User: How does this 64-residue minibinder sit on its target, a bacterial DUF5615 domain-containing protein?

Starting design: QMNNYELLALILLRKFPGDPEAEALARSFLRRARRVRRAGRSMTPREFRAAYEEYKRFARRKAQ

Target: MRILANENFPRNAVEALRLAGHDVVWIRMDSPGVTDEEVLARAIAEQRILFTFDKDFGELAYRVGLPSACGVVLFRIPMDSPVQVAERIVNLIATRMDWVGHFSVIDDTKVRIRALPGSQPSDANS

Folding the sequences together gives this model.
């Protein structure tokens, strides 16, 4: 899977995802200090699934609308141990294949796909 | 609701306020946004990647 991890994503999780064979770009090491809008624009342009713990990406995704070429996964799991968090993330994402085009919320051991309010195409305009 | 060209225009105007070159590029992206909307289609991934590369080149030049 092609993944973009935002700046504050856990290092052990980035490493574990790479060991599991995923293509991970990590903002902290690649492009530190960019805005959330720039992170989302890059995920769209490079066709990456954005992995984040930052719920503010939900509001941004509402304003942008997710194209079929990317997605957002919001992790809302306990941050108890860096190693256990990393293992949990790798295992949770392995349970599904349909991340593209969705805003997904992973809550403890559950995966929930959420439609964003207002994310549906507007009626014919102009 | 925001078209992806509109996202790039927003980024430009917020990051380079008052810069006439940034305003010109943002207007170019907004024209492209209107064109795809009027056509009733979504941007292709190739179209957005090309626009994103234009943004990156502009931002790099301004950081020098």
């Amino acid at each position: 899977m092609r993944i973009l991890a935002n700046e504050n994503f856990p290092r052990n999780a980035v490493e574990a995802l790479r060991l599991a064979g995923h293509d991970v770009v990590w903002i902290r090491m690649d492009s530190p200090g960019v805005t959330d809008e720039e992170v989302l624009a890059r995920a769209i342009a490079e066709q990456r699934i954005l992995f984040t713990f930052d719920k503010d990406f939900g509001e941004l995704a509402y304003r942008v609308g997710l194209p079929s070429a990317c997605g957002v996964v919001l992790f809302r799991i306990p941050m108890d141990s860096p190693v256990q968090v990393a293992e949990r993330i790798v295992n949770l994402i392995a349970t599904r294949m349909d991340w593209v085009g969705h805003f997904s919320v992973i809550d403890d051991t559950k995966v929930r796909i959420r439609a964003l309010p207002g994310s549906q195409p507007s009626d014919a305009n102009s | 609701q925001m078209n992806n060209y509109e996202l790039l225009a927003l980024i430009l105007l917020r990051k380079f306020p008052g810069d006439p070159e940034a305003e010109a590029l943002a207007r170019s992206f907004l024209r492209r946004a209107r064109r795809v909307r009027r056509a009733g289609r979504s941007m292709t991934p190739r179209e957005f990647r090309a626009a994103y590369e234009e943004y990156k080149r502009f931002a790099r030049r301004k950081a020098q």

Reply: Its first and third helices lie against a target helix. Binder Ile11, Arg14, Lys15 and Tyr55 gather around the target's acidic Glu37 and Glu38, while binder Asn4, Leu7, Phe48 and Tyr52 cover a nonpolar patch formed by target Ala41, Ile44 and Ala45. Every structure and outcome here is a prediction, with no binding measurements behind it. Each trial makes swaps in the parent, meaning the best binder so far.

User: What happens with methionine 2 to tyrosine, lysine 15 to tyrosine and phenylalanine 48 to leucine?

Reply: This trial is predicted to impair binding severely. In the parent, Met2 touches target Arg63 and Val64, Lys15 forms a salt bridge with target Glu38, and Phe48 covers the nonpolar patch. Losing the charge pair may matter, but the variant has no reliable pose to show it.

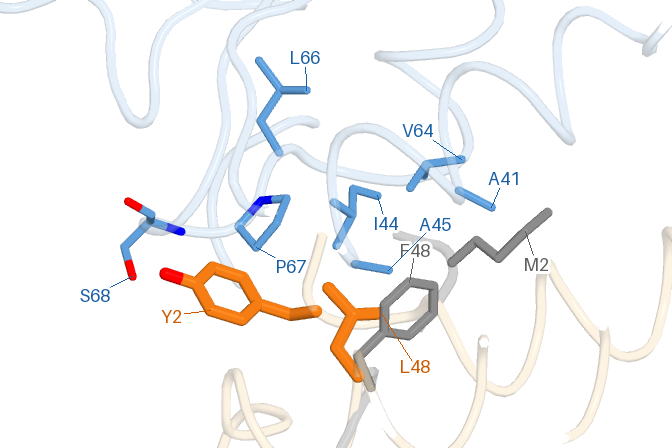
Phenylalanine 48 to leucine and methionine 2 to tyrosine are overlaid on the parent's pose, with old side chains gray, new ones orange, and target residues, including Ile44 and Val64, blue. Dashes in these pictures mark polar contacts in a single prediction; the text goes by what most predictions agree on, which may be fewer bonds.

User: And asparagine 4 to lysine, isoleucine 11 to leucine and arginine 14 to histidine?

Reply: That comes out far behind in the prediction, with its placement uncertain. The parent's Asn4 rests on target Ile44, Ile11 lies against both glutamates, and Arg14 pairs with target Glu37. Histidine, shorter and mostly uncharged, would probably struggle to keep that salt bridge.

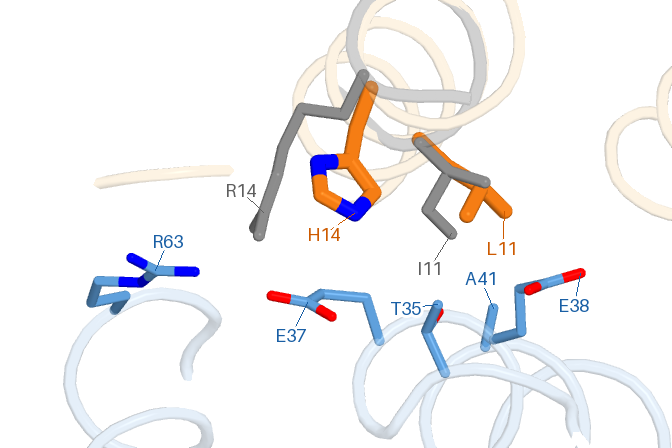
Isoleucine 11 to leucine and arginine 14 to histidine are overlaid near target Glu37 and Glu38.

User: How about asparagine 4 to tyrosine, isoleucine 11 to arginine and proline 45 to asparagine?

Reply: Predicted binding is greatly impaired, and no dependable pose emerges. Binder Pro45 only grazes target Gln47, whereas the other two swaps put larger side chains into established contacts. Crowding is one possible cause.

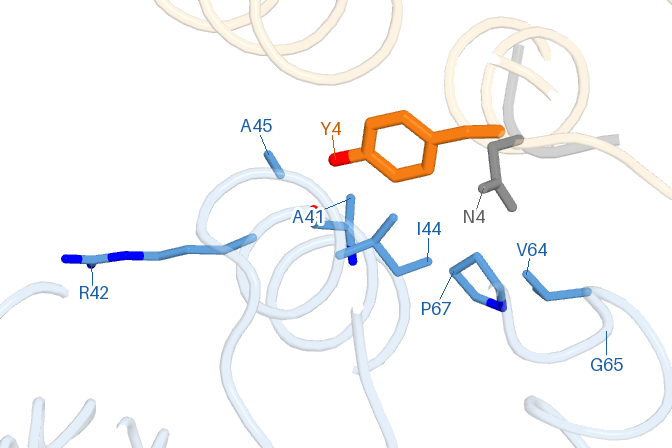
Asparagine 4 to tyrosine is overlaid near target Ile44 and Val64.

User: What about isoleucine 11 to asparagine, arginine 37 to glutamine and arginine 38 to lysine?

Reply: The prediction puts it far behind, without a trustworthy pose. Both binder arginines sit on the second helix and make no lasting target contact. Suspicion therefore falls on binder position 11, where a polar amide replaces the hydrocarbon lying against the glutamates.

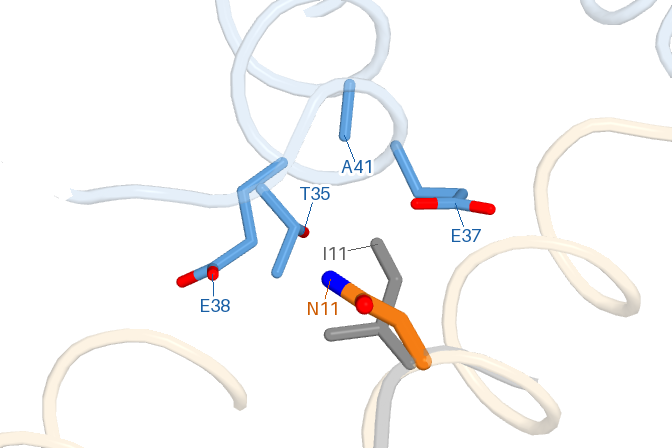
Isoleucine 11 to asparagine is overlaid beside target Glu37 and Glu38.

User: And isoleucine 11 to arginine, lysine 15 to tyrosine and arginine 37 to leucine?

Reply: Together they are predicted to impair binding sharply. Arginine might seem suited to an acidic surface, but this set gives up both Ile11's packing and Lys15's salt bridge to target Glu38. The pose is too uncertain to show any replacement contacts.

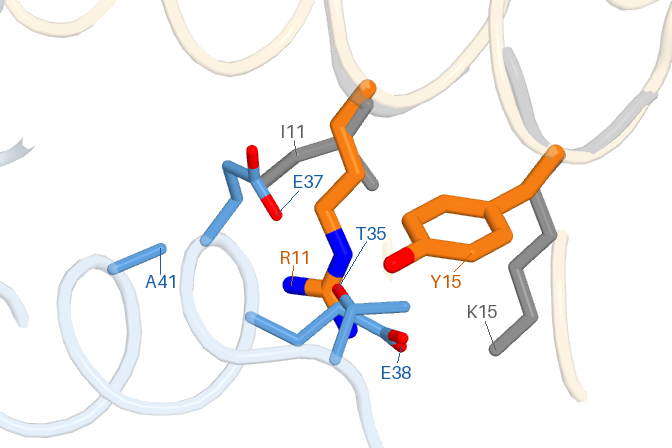
Isoleucine 11 to arginine and lysine 15 to tyrosine are overlaid near target Glu37 and Glu38.

User: What do methionine 2 to leucine, arginine 14 to asparagine and arginine 49 to glutamate do?

Reply: They come out far behind in the prediction, with no settled placement. Asparagine cannot reproduce binder Arg14's salt bridge to target Glu37. Binder Arg49 only brushes target Ala45, but replacing both arginines also lowers the positive charge, which may reduce attraction to this acidic helix.

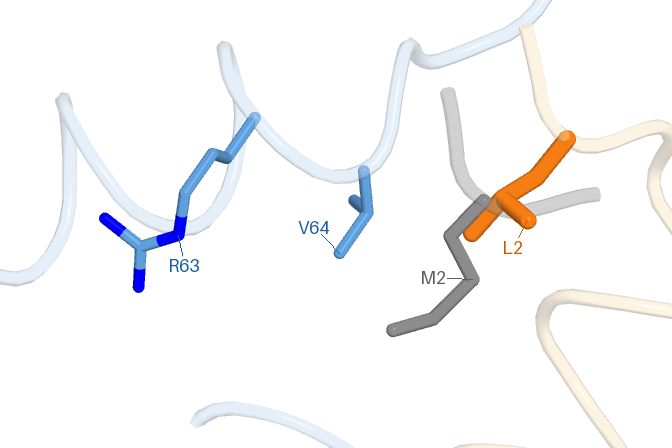
Methionine 2 to leucine is shown with target Arg63 and Val64.

User: What about glutamine 1 to asparagine alone?

Reply: Predicted binding is essentially unchanged. The binder's terminal glutamine skims target residues 62 to 65 and Gly118, and the shorter amide skims target Arg63, Pro117 and Gly118. One set of faint contacts replaces another, and the starting design remains the parent.

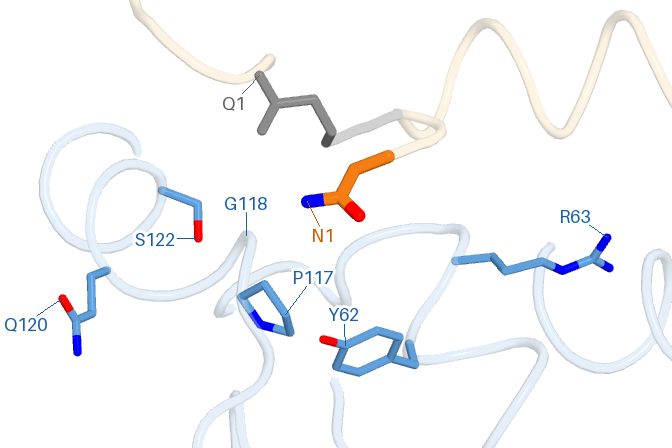
Glutamine 1 to asparagine appears near target Arg63, Pro117 and Gly118.

User: And leucine 10 to methionine?

Reply: It comes out about level in the prediction. Leu10, on the binder's first helix, hardly reaches target Arg63, while the more flexible methionine settles against target Glu37. The new contact brings no evident advantage and is not kept.

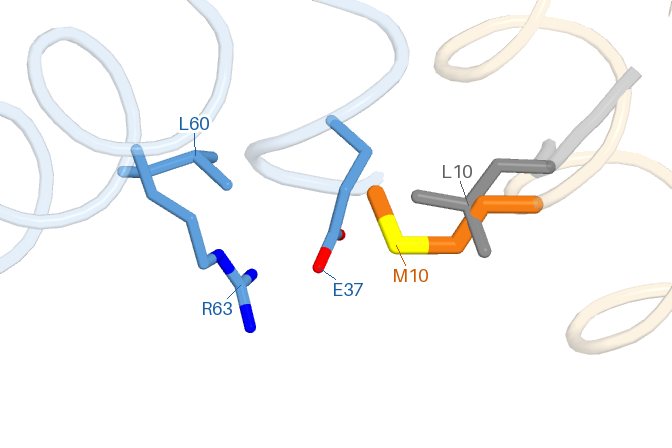
Leucine 10 to methionine is shown with target Glu37 and Arg63.

User: How do phenylalanine 48 to isoleucine, tyrosine 52 to isoleucine and tyrosine 55 to phenylalanine fare?

Reply: They are predicted to impair binding greatly, leaving the pose unresolved. The binder's third helix loses two rings from the nonpolar patch, including Tyr52's over target Ala41, Arg42 and Ala45. It also loses the Tyr55 hydroxyl, which hydrogen-bonds to target Glu38. These effects cannot be separated here.

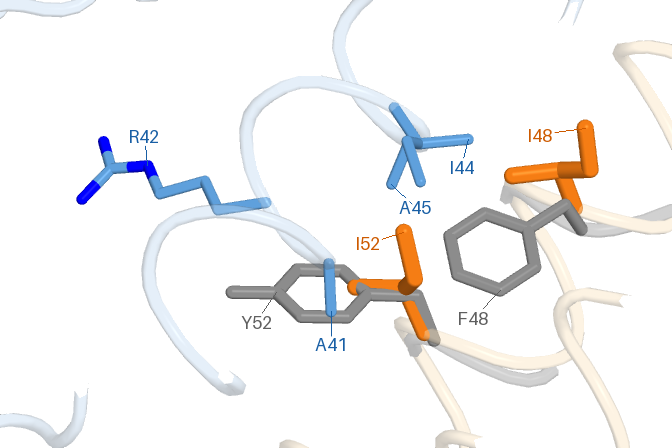
Phenylalanine 48 to isoleucine and tyrosine 52 to isoleucine are overlaid near target Ala41, Arg42 and Ala45.

User: What of leucine 8 to phenylalanine, phenylalanine 48 to tryptophan and arginine 49 to aspartate?

Reply: This trial falls far behind in the prediction. The parent's Leu8 and Arg49 lightly touch target Ala41 and Ala45 respectively, and its Phe48 rests on both. Larger rings might overfill that space, though no reliable pose confirms it.

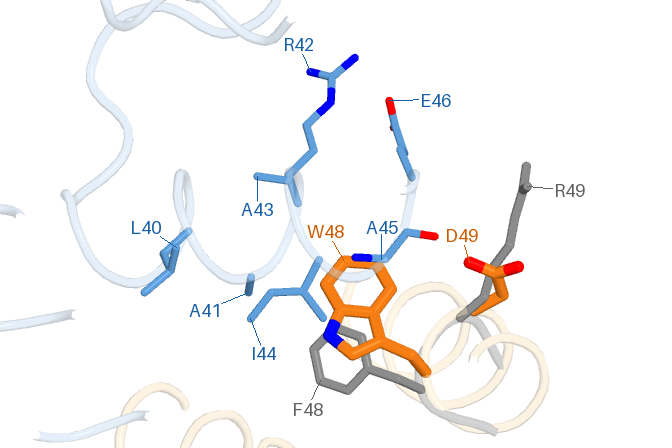
Phenylalanine 48 to tryptophan and arginine 49 to aspartate are overlaid near target Ile44, Ala45 and Glu46.

User: And methionine 2 to aspartate, proline 45 to tyrosine and tyrosine 52 to glutamine?

Reply: Binding is predicted to be heavily impaired, and the variant cannot be placed with confidence. Polar side chains replace binder Met2, which lies on target Val64, and binder Tyr52, which covers the target's alanines. Lost nonpolar packing is a plausible cause.

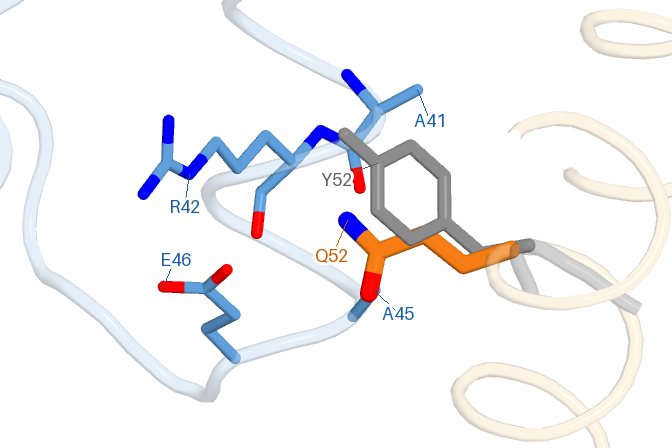
Tyrosine 52 to glutamine is overlaid beside target Ala41, Arg42 and Ala45.

User: What does asparagine 4 to leucine do by itself?

Reply: It makes little difference to predicted binding. Asparagine touches target Ile44, whereas leucine spreads across Ala41, Ile44 and Ala45, a good chemical match, and binder Leu7 gains target Leu40. However, binder Met2 loses its backbone hydrogen bond to target Arg63, and binder Phe48 loses target Ala41. The gains and losses may cancel, and the parent stays.

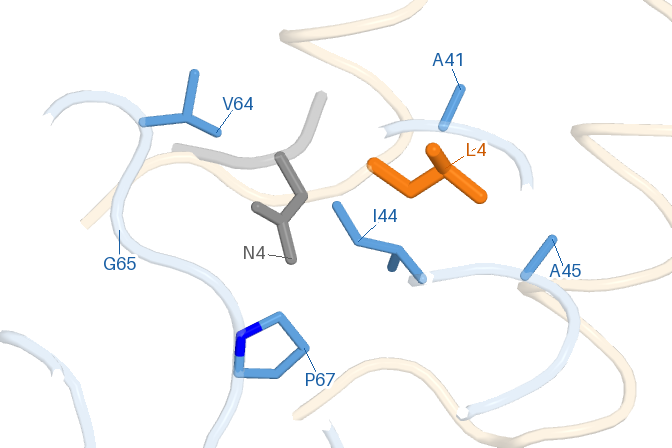
Asparagine 4 to leucine is shown with target Ala41, Ile44 and Ala45.

User: How about arginine 49 to phenylalanine?

Reply: That swap is predicted to impair binding. The arginine makes only glancing contact with target Ala45, and the variant has no dependable pose, so the contacts do not explain the loss.

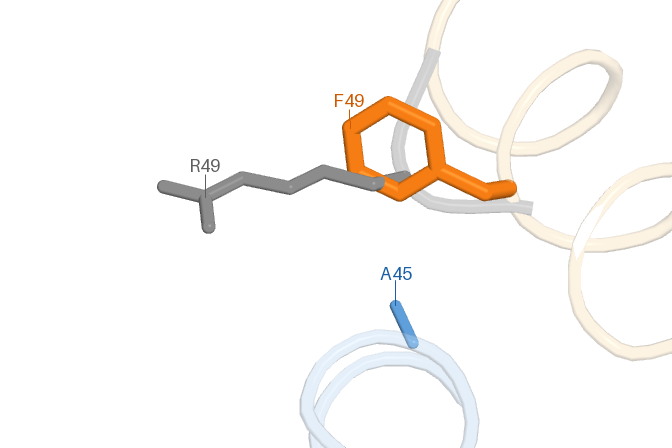
Arginine 49 to phenylalanine appears beside target Ala45.

User: And glutamine 1 to isoleucine, leucine 10 to tyrosine and proline 45 to glutamine?

Reply: The prediction has it roughly even with the parent. Binder Ile1 remains peripheral, and Tyr10 leans on target Glu37. Binder Gln45 rests against target Gln47 and hydrogen-bonds to the backbone of target Ile44 and Ala45. Those bonds may merely replace bonds to water, and none of the swaps is carried forward.

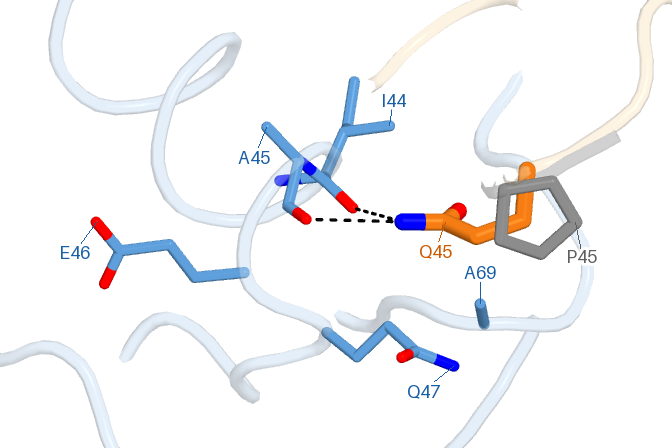
Proline 45 to glutamine is shown with target Ile44, Ala45 and Gln47.

User: What about arginine 38 to lysine?

Reply: Predicted binding stays about the same, so the parent stands. The swap preserves the charge on the binder's second helix, and neither side chain keeps in contact with the target.

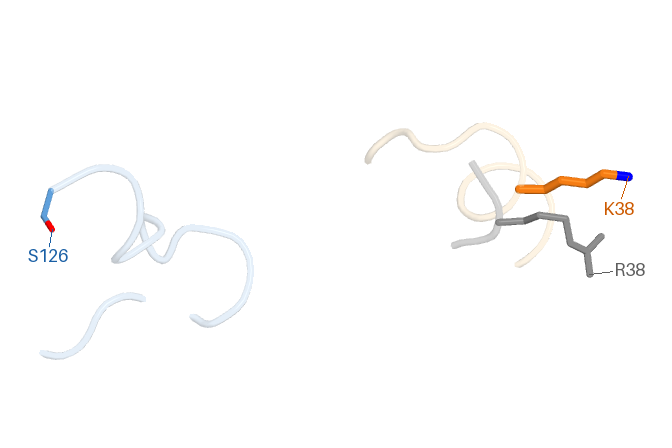
Arginine 38 to lysine is drawn with target Ser126.

User: And isoleucine 11 to lysine?

Reply: This single swap is predicted to impair binding severely, and no credible pose remains. Although binder Ile11 lies against target Glu37 and Glu38, a positive charge is no substitute. Glutamate has a hydrocarbon stem beneath its charged tip, and isoleucine probably fits against those stems.

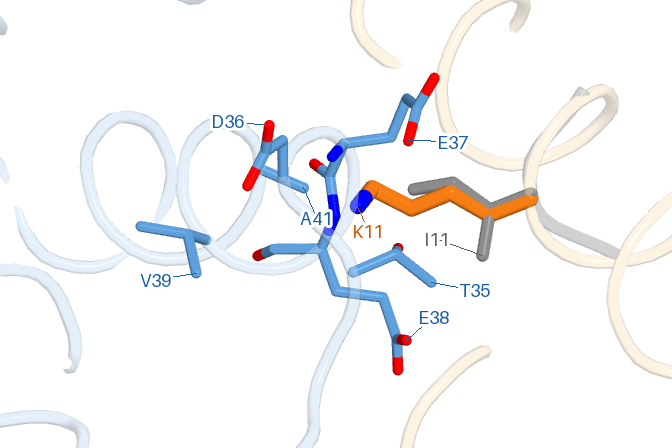
Isoleucine 11 to lysine is overlaid near target Glu37, Glu38 and Ala41.

User: What happens with glutamine 1 to asparagine, asparagine 4 to leucine and arginine 14 to lysine?

Reply: This trial comes out ahead in the prediction and becomes the parent, with all three swaps kept. Binder Asn1 now rests on target Val64 and Gly65, Leu4 spans the nonpolar patch, and Lys14 preserves the salt bridge to target Glu37. Binder Pro45 and Tyr55 gain packing against target Gln47 and Glu38 respectively, while binder Phe48 loses target Ala41. The first two swaps are each neutral alone and the third is not isolated, so the gain could come from the lysine or the combination.

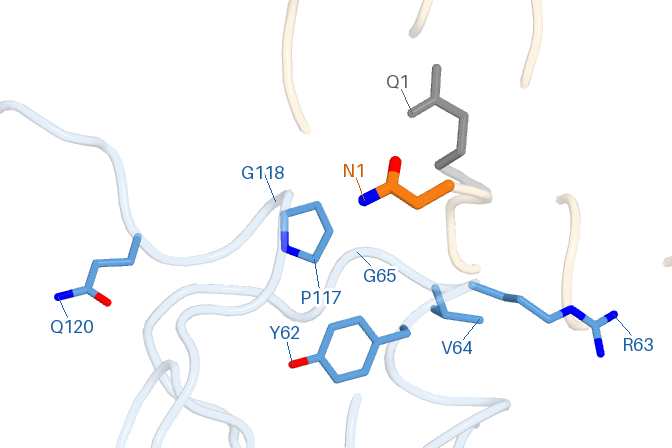
Glutamine 1 to asparagine is shown with target Val64 and Gly65.

User: How about phenylalanine 48 to asparagine?

Reply: It is predicted to improve binding greatly, and this variant becomes the parent. The ring lies on target Ile44, Ala45 and Pro67, whereas asparagine only brushes the first two. Reduced contact does not itself explain the gain. Perhaps a small side chain eases crowding now that binder Leu4 occupies the same patch.

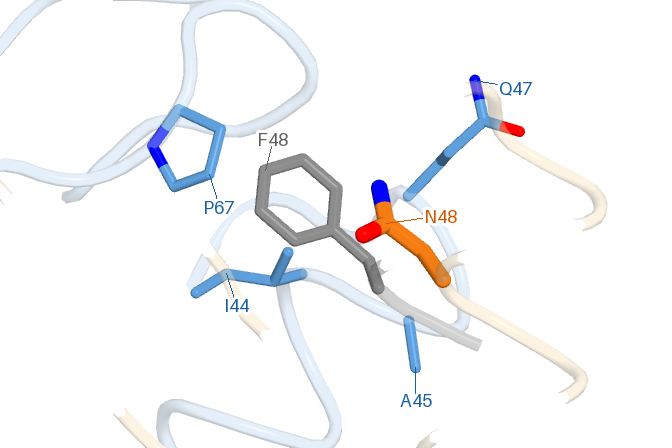
Phenylalanine 48 to asparagine appears with target Ile44, Ala45 and Pro67.

User: And leucine 7 to tyrosine, isoleucine 11 to lysine and tyrosine 52 to glutamine?

Reply: That set lands far behind in the prediction, with no clear pose. It alters the parent's packing at Leu7, on target Leu40 and Ala41, at Ile11, on the glutamates, and at Tyr52, on target Ala41, Arg42 and Ala45. Given its effect in the starting design, the lysine alone could be enough.

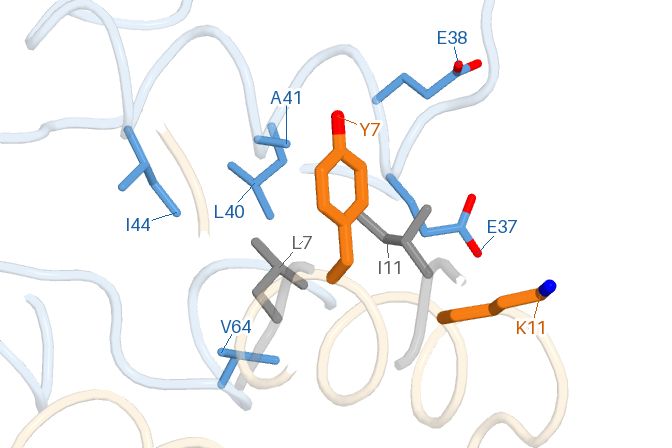
Leucine 7 to tyrosine and isoleucine 11 to lysine are overlaid near target Glu37, Glu38, Leu40 and Ala41.

User: Which design is best overall?

Reply: The one combining glutamine 1 to asparagine, asparagine 4 to leucine, arginine 14 to lysine and phenylalanine 48 to asparagine. It comes out far ahead of the start in the prediction, with a confidently modelled interface.

Final design: NMNLYELLALILLKKFPGDPEAEALARSFLRRARRVRRAGRSMTPRENRAAYEEYKRFARRKAQ

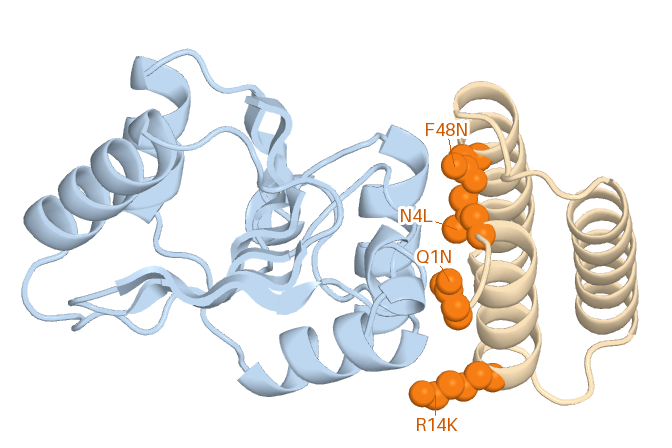
The whole final complex shows the target in pale blue and the binder in pale orange, with side chains that differ from the start as orange spheres.

User: So what does this target want from a binder?

Reply: The predictions favor nonpolar packing along the target helix, with charged and polar partners for its glutamates. Binder Leu4 and Leu7 together cover target Leu40, Ala41, Ile44 and Ala45, with the ring of binder Tyr52 alongside. Binder Lys14 pairs with target Glu37, while binder Lys15 and the Tyr55 hydroxyl engage target Glu38. At the edge, binder Met2 adds packing and a backbone hydrogen bond with target Val64.

They also favor keeping isoleucine at binder position 11 and, with Leu4 present, a small asparagine over phenylalanine at 48. The clearest swaps to avoid are lysine at 11 and phenylalanine at 49, even though binder Arg49 ends up near the like charge of target Arg2. Removing the salt bridges or Tyr52 also looks unfavorable, though that evidence comes only from combined swaps.